Target, a phospholipase C/D domain-containing protein from Treponema: MPDKISHILISKKYLEKINDIKGKEYFYYGAIYPDLYDLSKKEEYYKSHFIQKGSGYNSKLLKNFIKKHSYAPPSFLKGVDFHIFTDHFVSKNLNKYYSFYTEIKNKTDIELSKILSDYALYHCRNEKIIPVILKEENDEQIQSSFYEFEKYRKTDIGDISSVNNNYLEFIDEIIDKYLKQNLN

Starting minibinder, 67 residues: GLSPQERAEAAVLAEARREADRLLREFLRLRAKYKGDEGKVDEAFYDYDSSAKKLKHESDKKLEALQ

Structure prediction before any mutation:
């Protein structure tokens, strides 16, 4: 549900909270990697987000992906893991995710997402992201998607004044939950 | 008023808004239907999100073609 640039903002907040910037640029690529697939195609969405038809998210698929690509930077793989966790948390807390806007009646998910995207772009447009090449993936299409995302990061920003502290508190909830999960 | 191009863009956006609302309502219906079955609720959410992304992609292409 969060778009690529929103995943960068949430990742930036996470990395700041743990005070660990080693491999940050690879973490950011991992944080957007599942969304570099063509998400308008259900089969690609399922593959990139580790979804099994009939049963939903399957953690074994993510574990197999991490094992298969153990040659990749650990921070990249952690970024992928964080992306998937973030998506699941948001999907189960969708009303809180959009609580940044006081009157959400008459607004579509697309309209609300645009405001959050511009907010994230304002804070993250200059973050450096270093791609990781996975030899067994559709690398040409994925690299093209990354190039288009880098072009997007240079676009103009609309009005973000409606984003309030509820959004930042929700981001903190994602991060705190992720940290607690990893401690156990 | 609106120019012919501005009217065409408004029509694309209005159709996208109606379809987005339909997709969300269908997801909410499925979430209620499958309450307690985490796997089916997850699948319904990801189908919704994929369809929303497809809708955005197609709407953006239509708007670009009107440039």
């Amino acid at each position: 549900m969060p778009d690529k640039i929103s995943h960068i903002l949430i990742s930036k907040k996470y990395l700041e909270k743990i005070n660990d910037i080693k491999g940050k640029e690879y973490f950011y690529y991992g944080a957007i990697y599942p969304d570099l697939y063509d998400l308008s195609k259900k089969e690609e969405y399922y593959k990139s987000h580790f979804i099994q038809k009939g049963s939903g998210y399957n953690s074994k698929l993510l574990k197999n992906f991490i094992k298969k690509h153990s040659y990749a930077p650990p921070s990249f793989l952690k970024g992928v893991d964080f992306h998937i966790f973030t998506d699941h948390f948001v999907s189960k807390n969708l009303n809180k995710y959009y609580s940044f806007y006081t009157e959400i009646k008459n607004k579509t998910d697309i309209e609300l997402s645009k405001i959050l995207s511009d907010y994230a772009l304002y804070h993250c447009r200059n973050e450096k992201i270093i791609p990781v090449i996975l030899k067994e993936e559709n690398d040409e299409q994925i690299q093209s998607s990354f190039y288009e995302f880098e072009k997007y990061r240079k676009t103009d920003i609309g009005d973000i004044s409606s984003v309030n502290n509820n959004y930042l508190e929700f981001i903190d909830e994602i991060i705190d939950k992720y940290l607690k999960q990893n401690l156990n | 008023g609106l120019s012919p191009q501005e009217r065409a863009e408004a029509a694309v956006l209005a159709e996208a808004r109606r379809e987005a609302d339909r997709l969300l309502r269908e997801f909410l219906r499925l979430r209620a239907k499958y309450k307690g079955d985490e796997g089916k609720v997850d699948e319904a959410f990801y189908d919704y999100d994929s369809s929303a992304k497809k809708l955005k992609h197609e709407s953006d292409k239509k708007l670009e073609a009107l440039q």

Binder helix 2 lies across target Leu39, Lys42, Tyr45, Tyr46 and His88, while helix 1 reaches target Thr108 and Glu111. All structures and outcomes here are computed, with nothing measured in a lab. Each step modifies the best design so far, called the parent.

## Step 1: Arg17 and Lys53

The first variant modeled is p.Arg17Leu with p.Lys53Met, and it appears to impair binding. In the parent, Arg17 on helix 1 rests against target Thr108 and forms a salt bridge with target Glu111, while Lys53 on helix 2 touches target Leu39. Both replacements remove a positive charge, but the variant cannot be placed reliably and neither can be singled out.

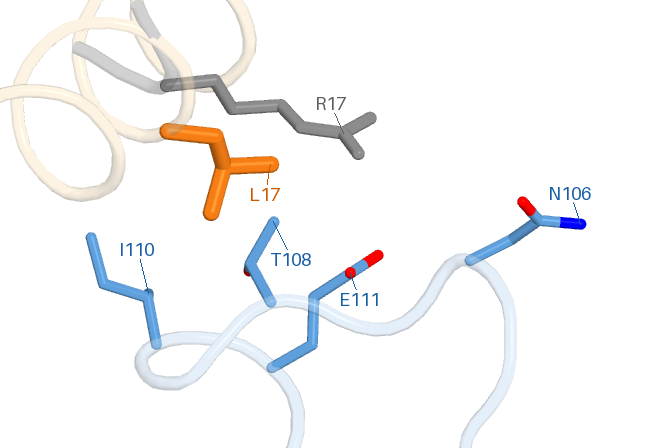
Binder p.Arg17Leu, old side chain gray and new orange, with target Asn106, Thr108, Ile110 and Glu111 in blue. In every panel, a dashed line is a polar contact in that particular model; the description keeps to bonds found in a majority of the models.

## Step 2: Arg17

So, p.Arg17Ala versus the parent: they are predicted to bind about equally. Alanine loses the salt bridge but still touches target Thr108, and binder Ala20 gains contact with target Ile110. The bridge therefore looks dispensable, and its loss alone is unlikely to explain step 1. The parent stays.

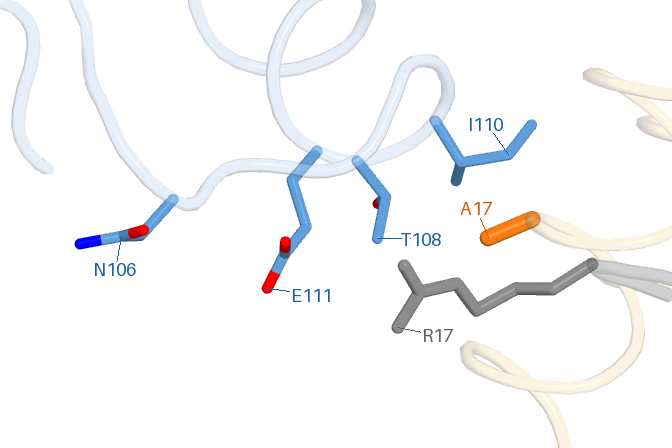
Binder p.Arg17Ala beside target Thr108, Ile110 and Glu111.

## Step 3: Glu38 and Lys54

Against the parent, p.Glu38Tyr with p.Lys54His is expected to be the weaker binder. On helix 2, Glu38 only grazes target Lys92, and Lys54 lies against target Ser40. The variant has no dependable bound model, so the cost of these two rings is unexplained. Both are dropped.

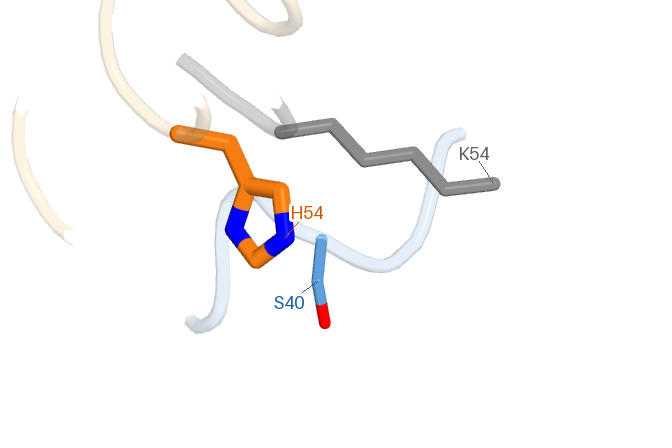
Binder p.Lys54His beside target Ser40.

## Step 4: Gly39

The affinity of p.Gly39Gln is estimated to be lower than the parent's. Gly39 on helix 2 skims the target loop at Ser55 and Gly56. A side chain may crowd that loop, although the variant's placement is too uncertain to tell. Glycine stays.

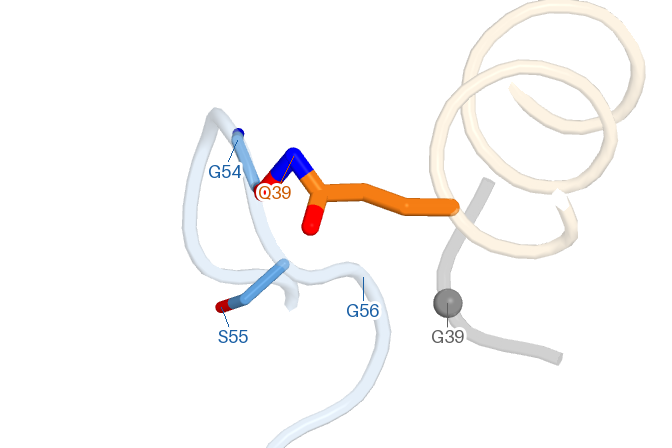
Binder p.Gly39Gln beside target Gly54, Ser55 and Gly56.

## Step 5: Asp49 and Leu55

Combining p.Asp49Val and p.Leu55Tyr gives a predicted affinity loss. On helix 2, Asp49 touches target Met1 and hydrogen-bonds to target Tyr45, while Leu55 meets target Ile110. Valine cannot make that side-chain bond, and tyrosine may be too bulky, but no trustworthy complex emerges and either could be responsible. Neither is kept.

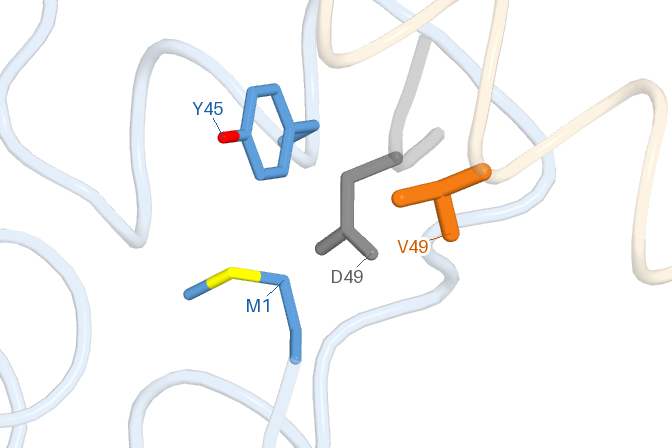
Binder p.Asp49Val beside target Met1 and Tyr45.

## Step 6: Ser50

Bottom line on p.Ser50Tyr: greatly improved predicted binding. Ser50 on helix 2 hydrogen-bonds to the target Leu39 backbone and touches target Tyr45. Tyrosine preserves both interactions and also packs against target Leu39, Lys41 and Lys42. Its broad ring probably covers surface that serine leaves open.

Elsewhere, binder Asp42, Glu43 and Tyr46 gain contacts with target Tyr57, Lys53 and Asp87, respectively, while binder Lys53 and Lys54 leave target Leu39 and Ser40. This variant becomes the parent.

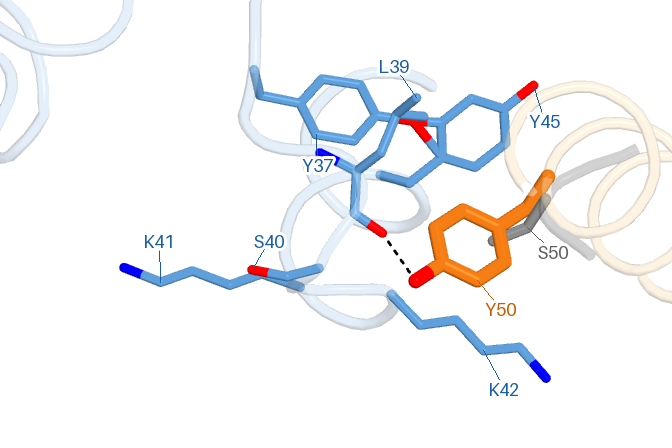
Binder p.Ser50Tyr among target Leu39, Lys41, Lys42 and Tyr45.

## Step 7: Leu24

Next modeled is p.Leu24Lys, and it appears to enhance binding greatly. Leu24 on helix 1 hardly reaches target Leu94 and Asp109. Lysine lies against that aspartate and forms a salt bridge, suggesting that charge pairing suits this spot better than a loose hydrophobic contact. Binder Gly39 also gains a backbone hydrogen bond with target Tyr57, and binder Asp42 meets target His88 and pairs with target Lys92. Lys24 joins Tyr50 in the parent.

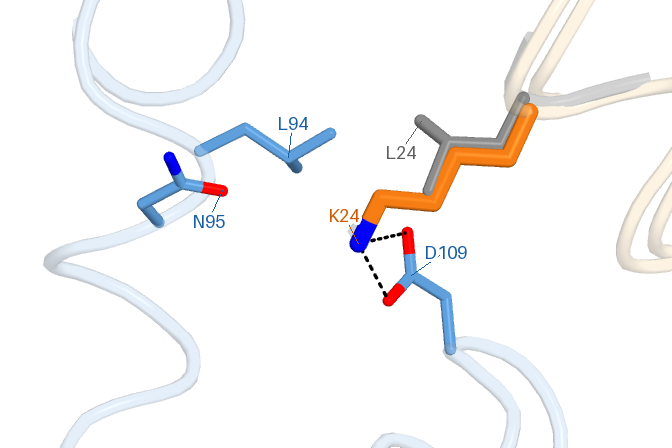
Binder p.Leu24Lys beside target Leu94, Asn95 and Asp109.

## Step 8: Phe27 and Lys40

So, p.Phe27Trp with p.Lys40Thr versus the parent: computed binding is about the same. Either ring at position 27 on helix 1 meets target Leu94, so the extra size seems to add little. Threonine gives up Lys40's marginal contact with the target loop from Gly54 to Gly56. Neither is carried forward.

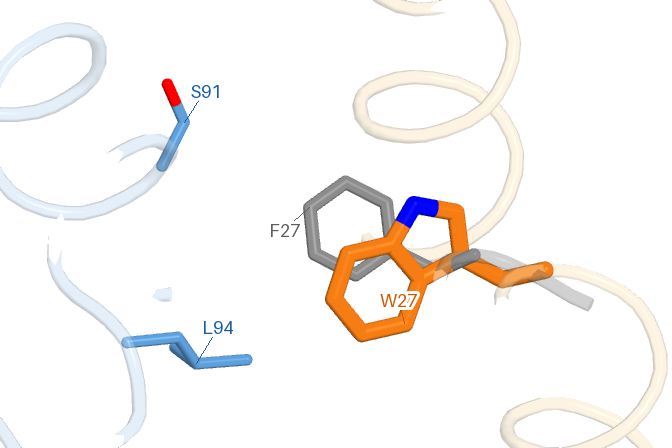
Binder p.Phe27Trp beside target Ser91 and Leu94.

## Step 9: Asp47

Against the parent, p.Asp47Pro is predicted to be by far the weaker binder. Asp47 makes a salt bridge with target Lys42 and a hydrogen bond to target Tyr46. Proline can do neither, and it lacks the backbone amide hydrogen that a helix relies on. With no reliable complex, lost contacts cannot be separated from distortion of helix 2. Aspartate stays.

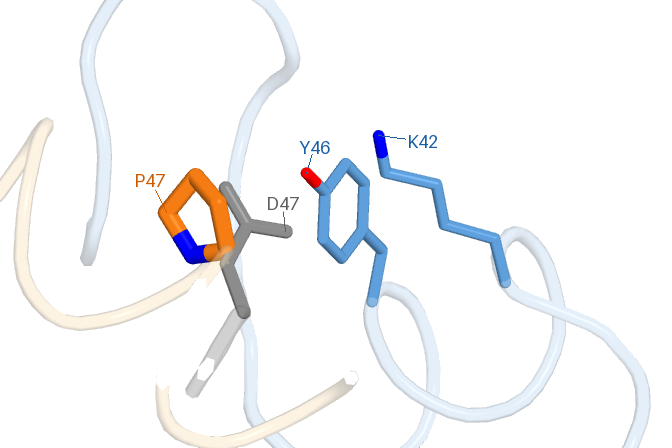
Binder p.Asp47Pro beside target Lys42 and Tyr46.

## Step 10: Tyr50

The estimated affinity of p.Tyr50Gln falls below the parent's. Glutamine hydrogen-bonds to the target backbone at Leu39 and Ser40 and still touches target Lys42 and Tyr45, but loses the ring's packing against target Tyr37 and Leu39. Serine and glutamine both make hydrogen bonds here, so tyrosine's advantage probably lies in its packing. Tyr50 remains.

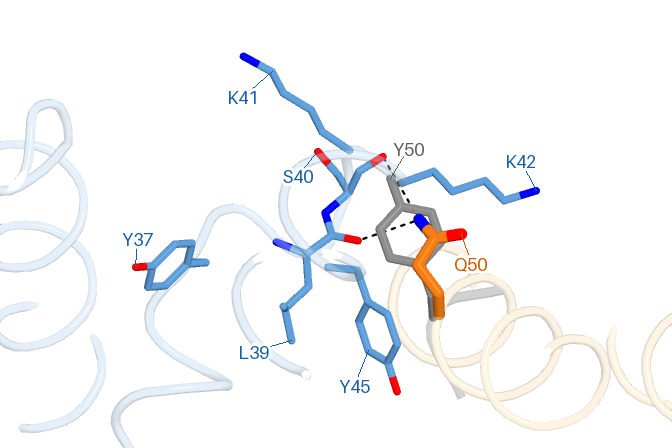
Binder p.Tyr50Gln among target Tyr37, Leu39, Ser40, Lys42 and Tyr45.

## Step 11: Ala52

The p.Ala52Leu replacement leads to a predicted loss of affinity. Both side chains touch target Met1 and Ile110 from helix 2, so the contacts do not explain the difference. Crowding is one possibility. Alanine is retained.

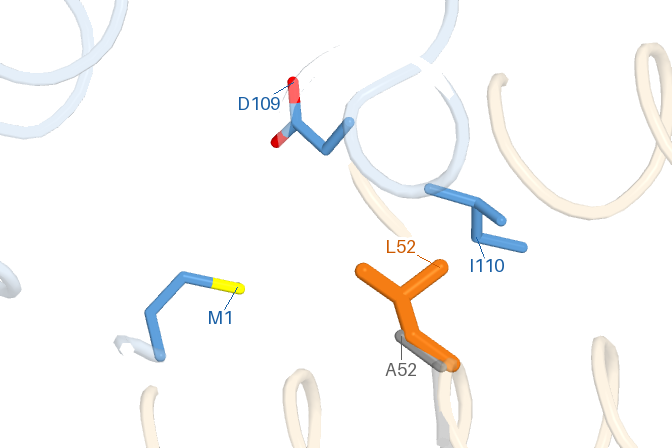
Binder p.Ala52Leu beside target Met1, Asp109 and Ile110.

## Step 12: Glu43

Bottom line on p.Glu43Gly: poorer modeled binding. Glu43 rests against target Ile51, Lys53 and Gly56 and hydrogen-bonds to the target backbone at Gly54 and Gly56. Glycine only brushes this loop. Losing that hold is the likely cost, perhaps along with a more flexible helix 2. The parent stands.

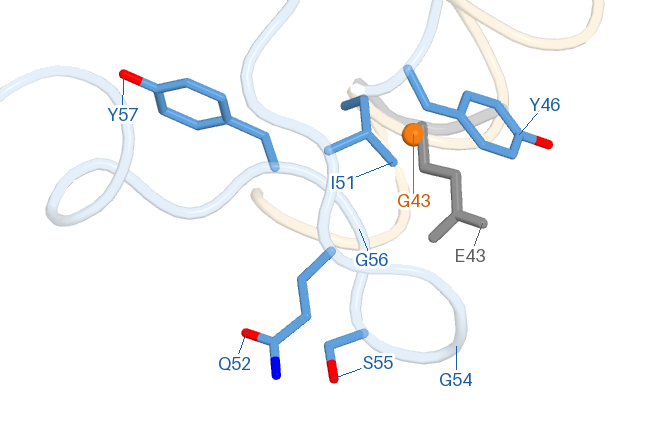
Binder p.Glu43Gly beside target Ile51, Gly54, Gly56 and Tyr57.

## Step 13: Glu38 and Lys56

Modeled together, p.Glu38Leu and p.Lys56Phe appear to leave binding essentially unaffected. Leucine touches target Lys92 as glutamate does. Phenylalanine, further along helix 2, keeps lysine's contact with target Ile110 and adds target Thr108, while binder Tyr50 shifts from target Leu39 to Ser40. The added hydrophobic surface brings no evident net benefit, and the pair is set aside.

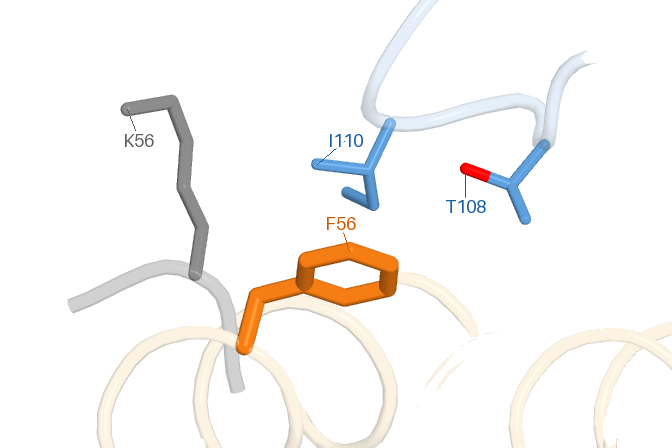
Binder p.Lys56Phe beside target Thr108 and Ile110.

## Step 14: Lys24 and Arg31

So, p.Lys24Tyr with p.Arg31Trp versus the parent: the variant is predicted to bind far more weakly. Tyrosine still touches target Asp109 but forms no salt bridge. Tryptophan loses Arg31's hydrogen bond to the target Ser91 backbone and finds no lasting partner. This fits the value of Lys24 in step 7, although either helix 1 replacement could contribute. Both are discarded.

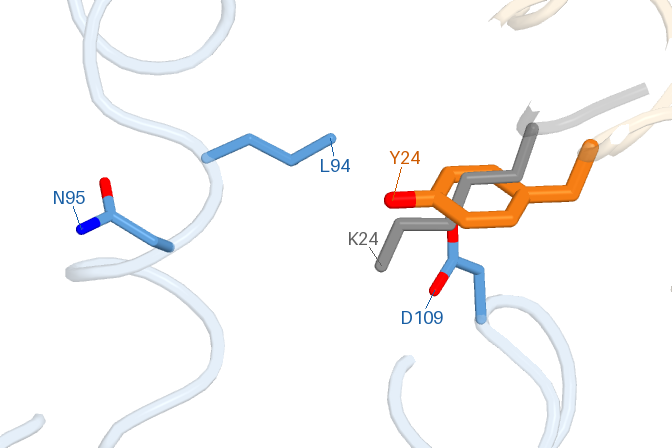
Binder p.Lys24Tyr beside target Leu94, Asn95 and Asp109.

## Step 15: Phe45

Against the parent, p.Phe45Lys is expected to be about as good a binder. Phe45 on helix 2 contacts target Met1, Asp87, Val90 and Ser91. Lysine keeps only the serine contact but adds a hydrogen bond to its backbone, which may offset the lost packing. Phenylalanine stays.

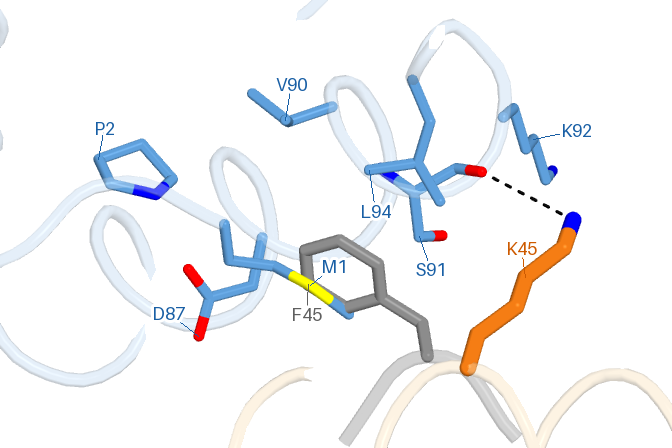
Binder p.Phe45Lys among target Met1, Asp87, Val90 and Ser91.

## Step 16: Ala16 and Glu43

The affinity of p.Ala16Gln with p.Glu43Gln is estimated to be higher than the parent's. Gln16 on helix 1 reaches target Ile110, where alanine has no consistent contact. Gln43 keeps the bonds to the target backbone at Gly54 and Gly56, loses contact with target Ile51 and adds a hydrogen bond to target Tyr46. Its amide can both donate and accept hydrogen bonds, which may suit this site. Neither replacement is tested alone, so the gain belongs to the pair, and both enter the parent.

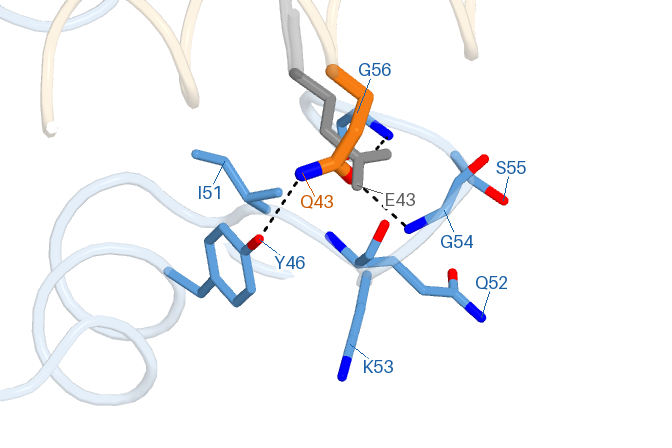
Binder p.Glu43Gln beside target Tyr46, Lys53, Gly54 and Gly56.

## Step 17: Glu38

For p.Glu38Arg, the prediction is roughly unchanged affinity. Neither glutamate in this parent nor arginine holds a persistent contact with the target, which probably explains why reversing the charge matters little. Glutamate stays.

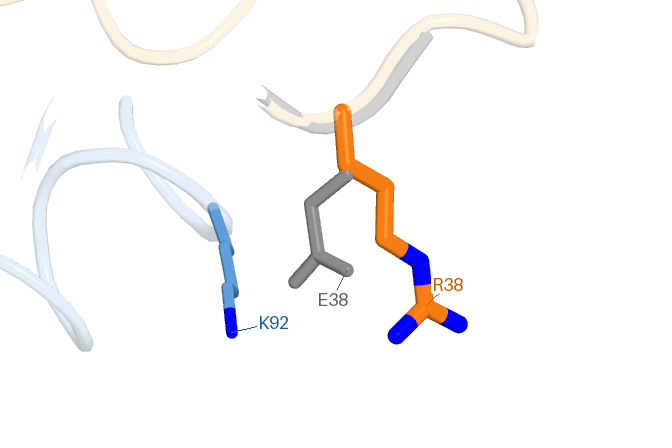
Binder p.Glu38Arg with target Lys92.

## The resulting design

The best design is the step 16 variant, carrying p.Ala16Gln, p.Leu24Lys, p.Glu43Gln and p.Ser50Tyr. It is predicted to bind far better than the start, with a confidently modeled interface.

Its sequence: GLSPQERAEAAVLAEQRREADRLKREFLRLRAKYKGDEGKVDQAFYDYDYSAKKLKHESDKKLEALQ

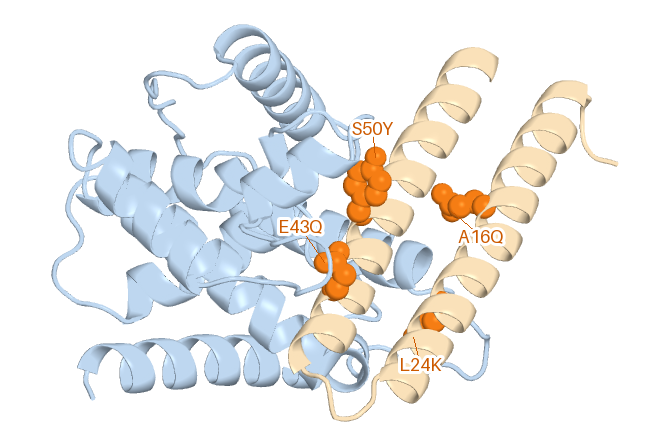
The whole final complex, with the target pale blue, the binder pale orange and side chains that differ from the start as orange spheres.

## What this target wants

The predictions most clearly favor tyrosine at binder position 50, spread against target Leu39, Lys42 and Tyr45, and lysine at 24, paired with target Asp109. They also favor a long polar side chain at 43 to hold the target backbone at Gly54 and Gly56, with glutamines at both 16 and 43 the best combination tried. Binder Asp47 links target Lys42 and Tyr46 and looks worth keeping, though proline is the only alternative examined.

The predictions disfavor enlarging binder Gly39 to glutamine or Ala52 to leucine, and placing glycine at 43 or proline at 47. Losses from paired replacements call for caution at 31, 49, 53, 54 and 55, without establishing any one as essential. There is more freedom at 17, which accepts alanine, at 38, which accepts either charge, and at 45, where lysine can stand in for the ring.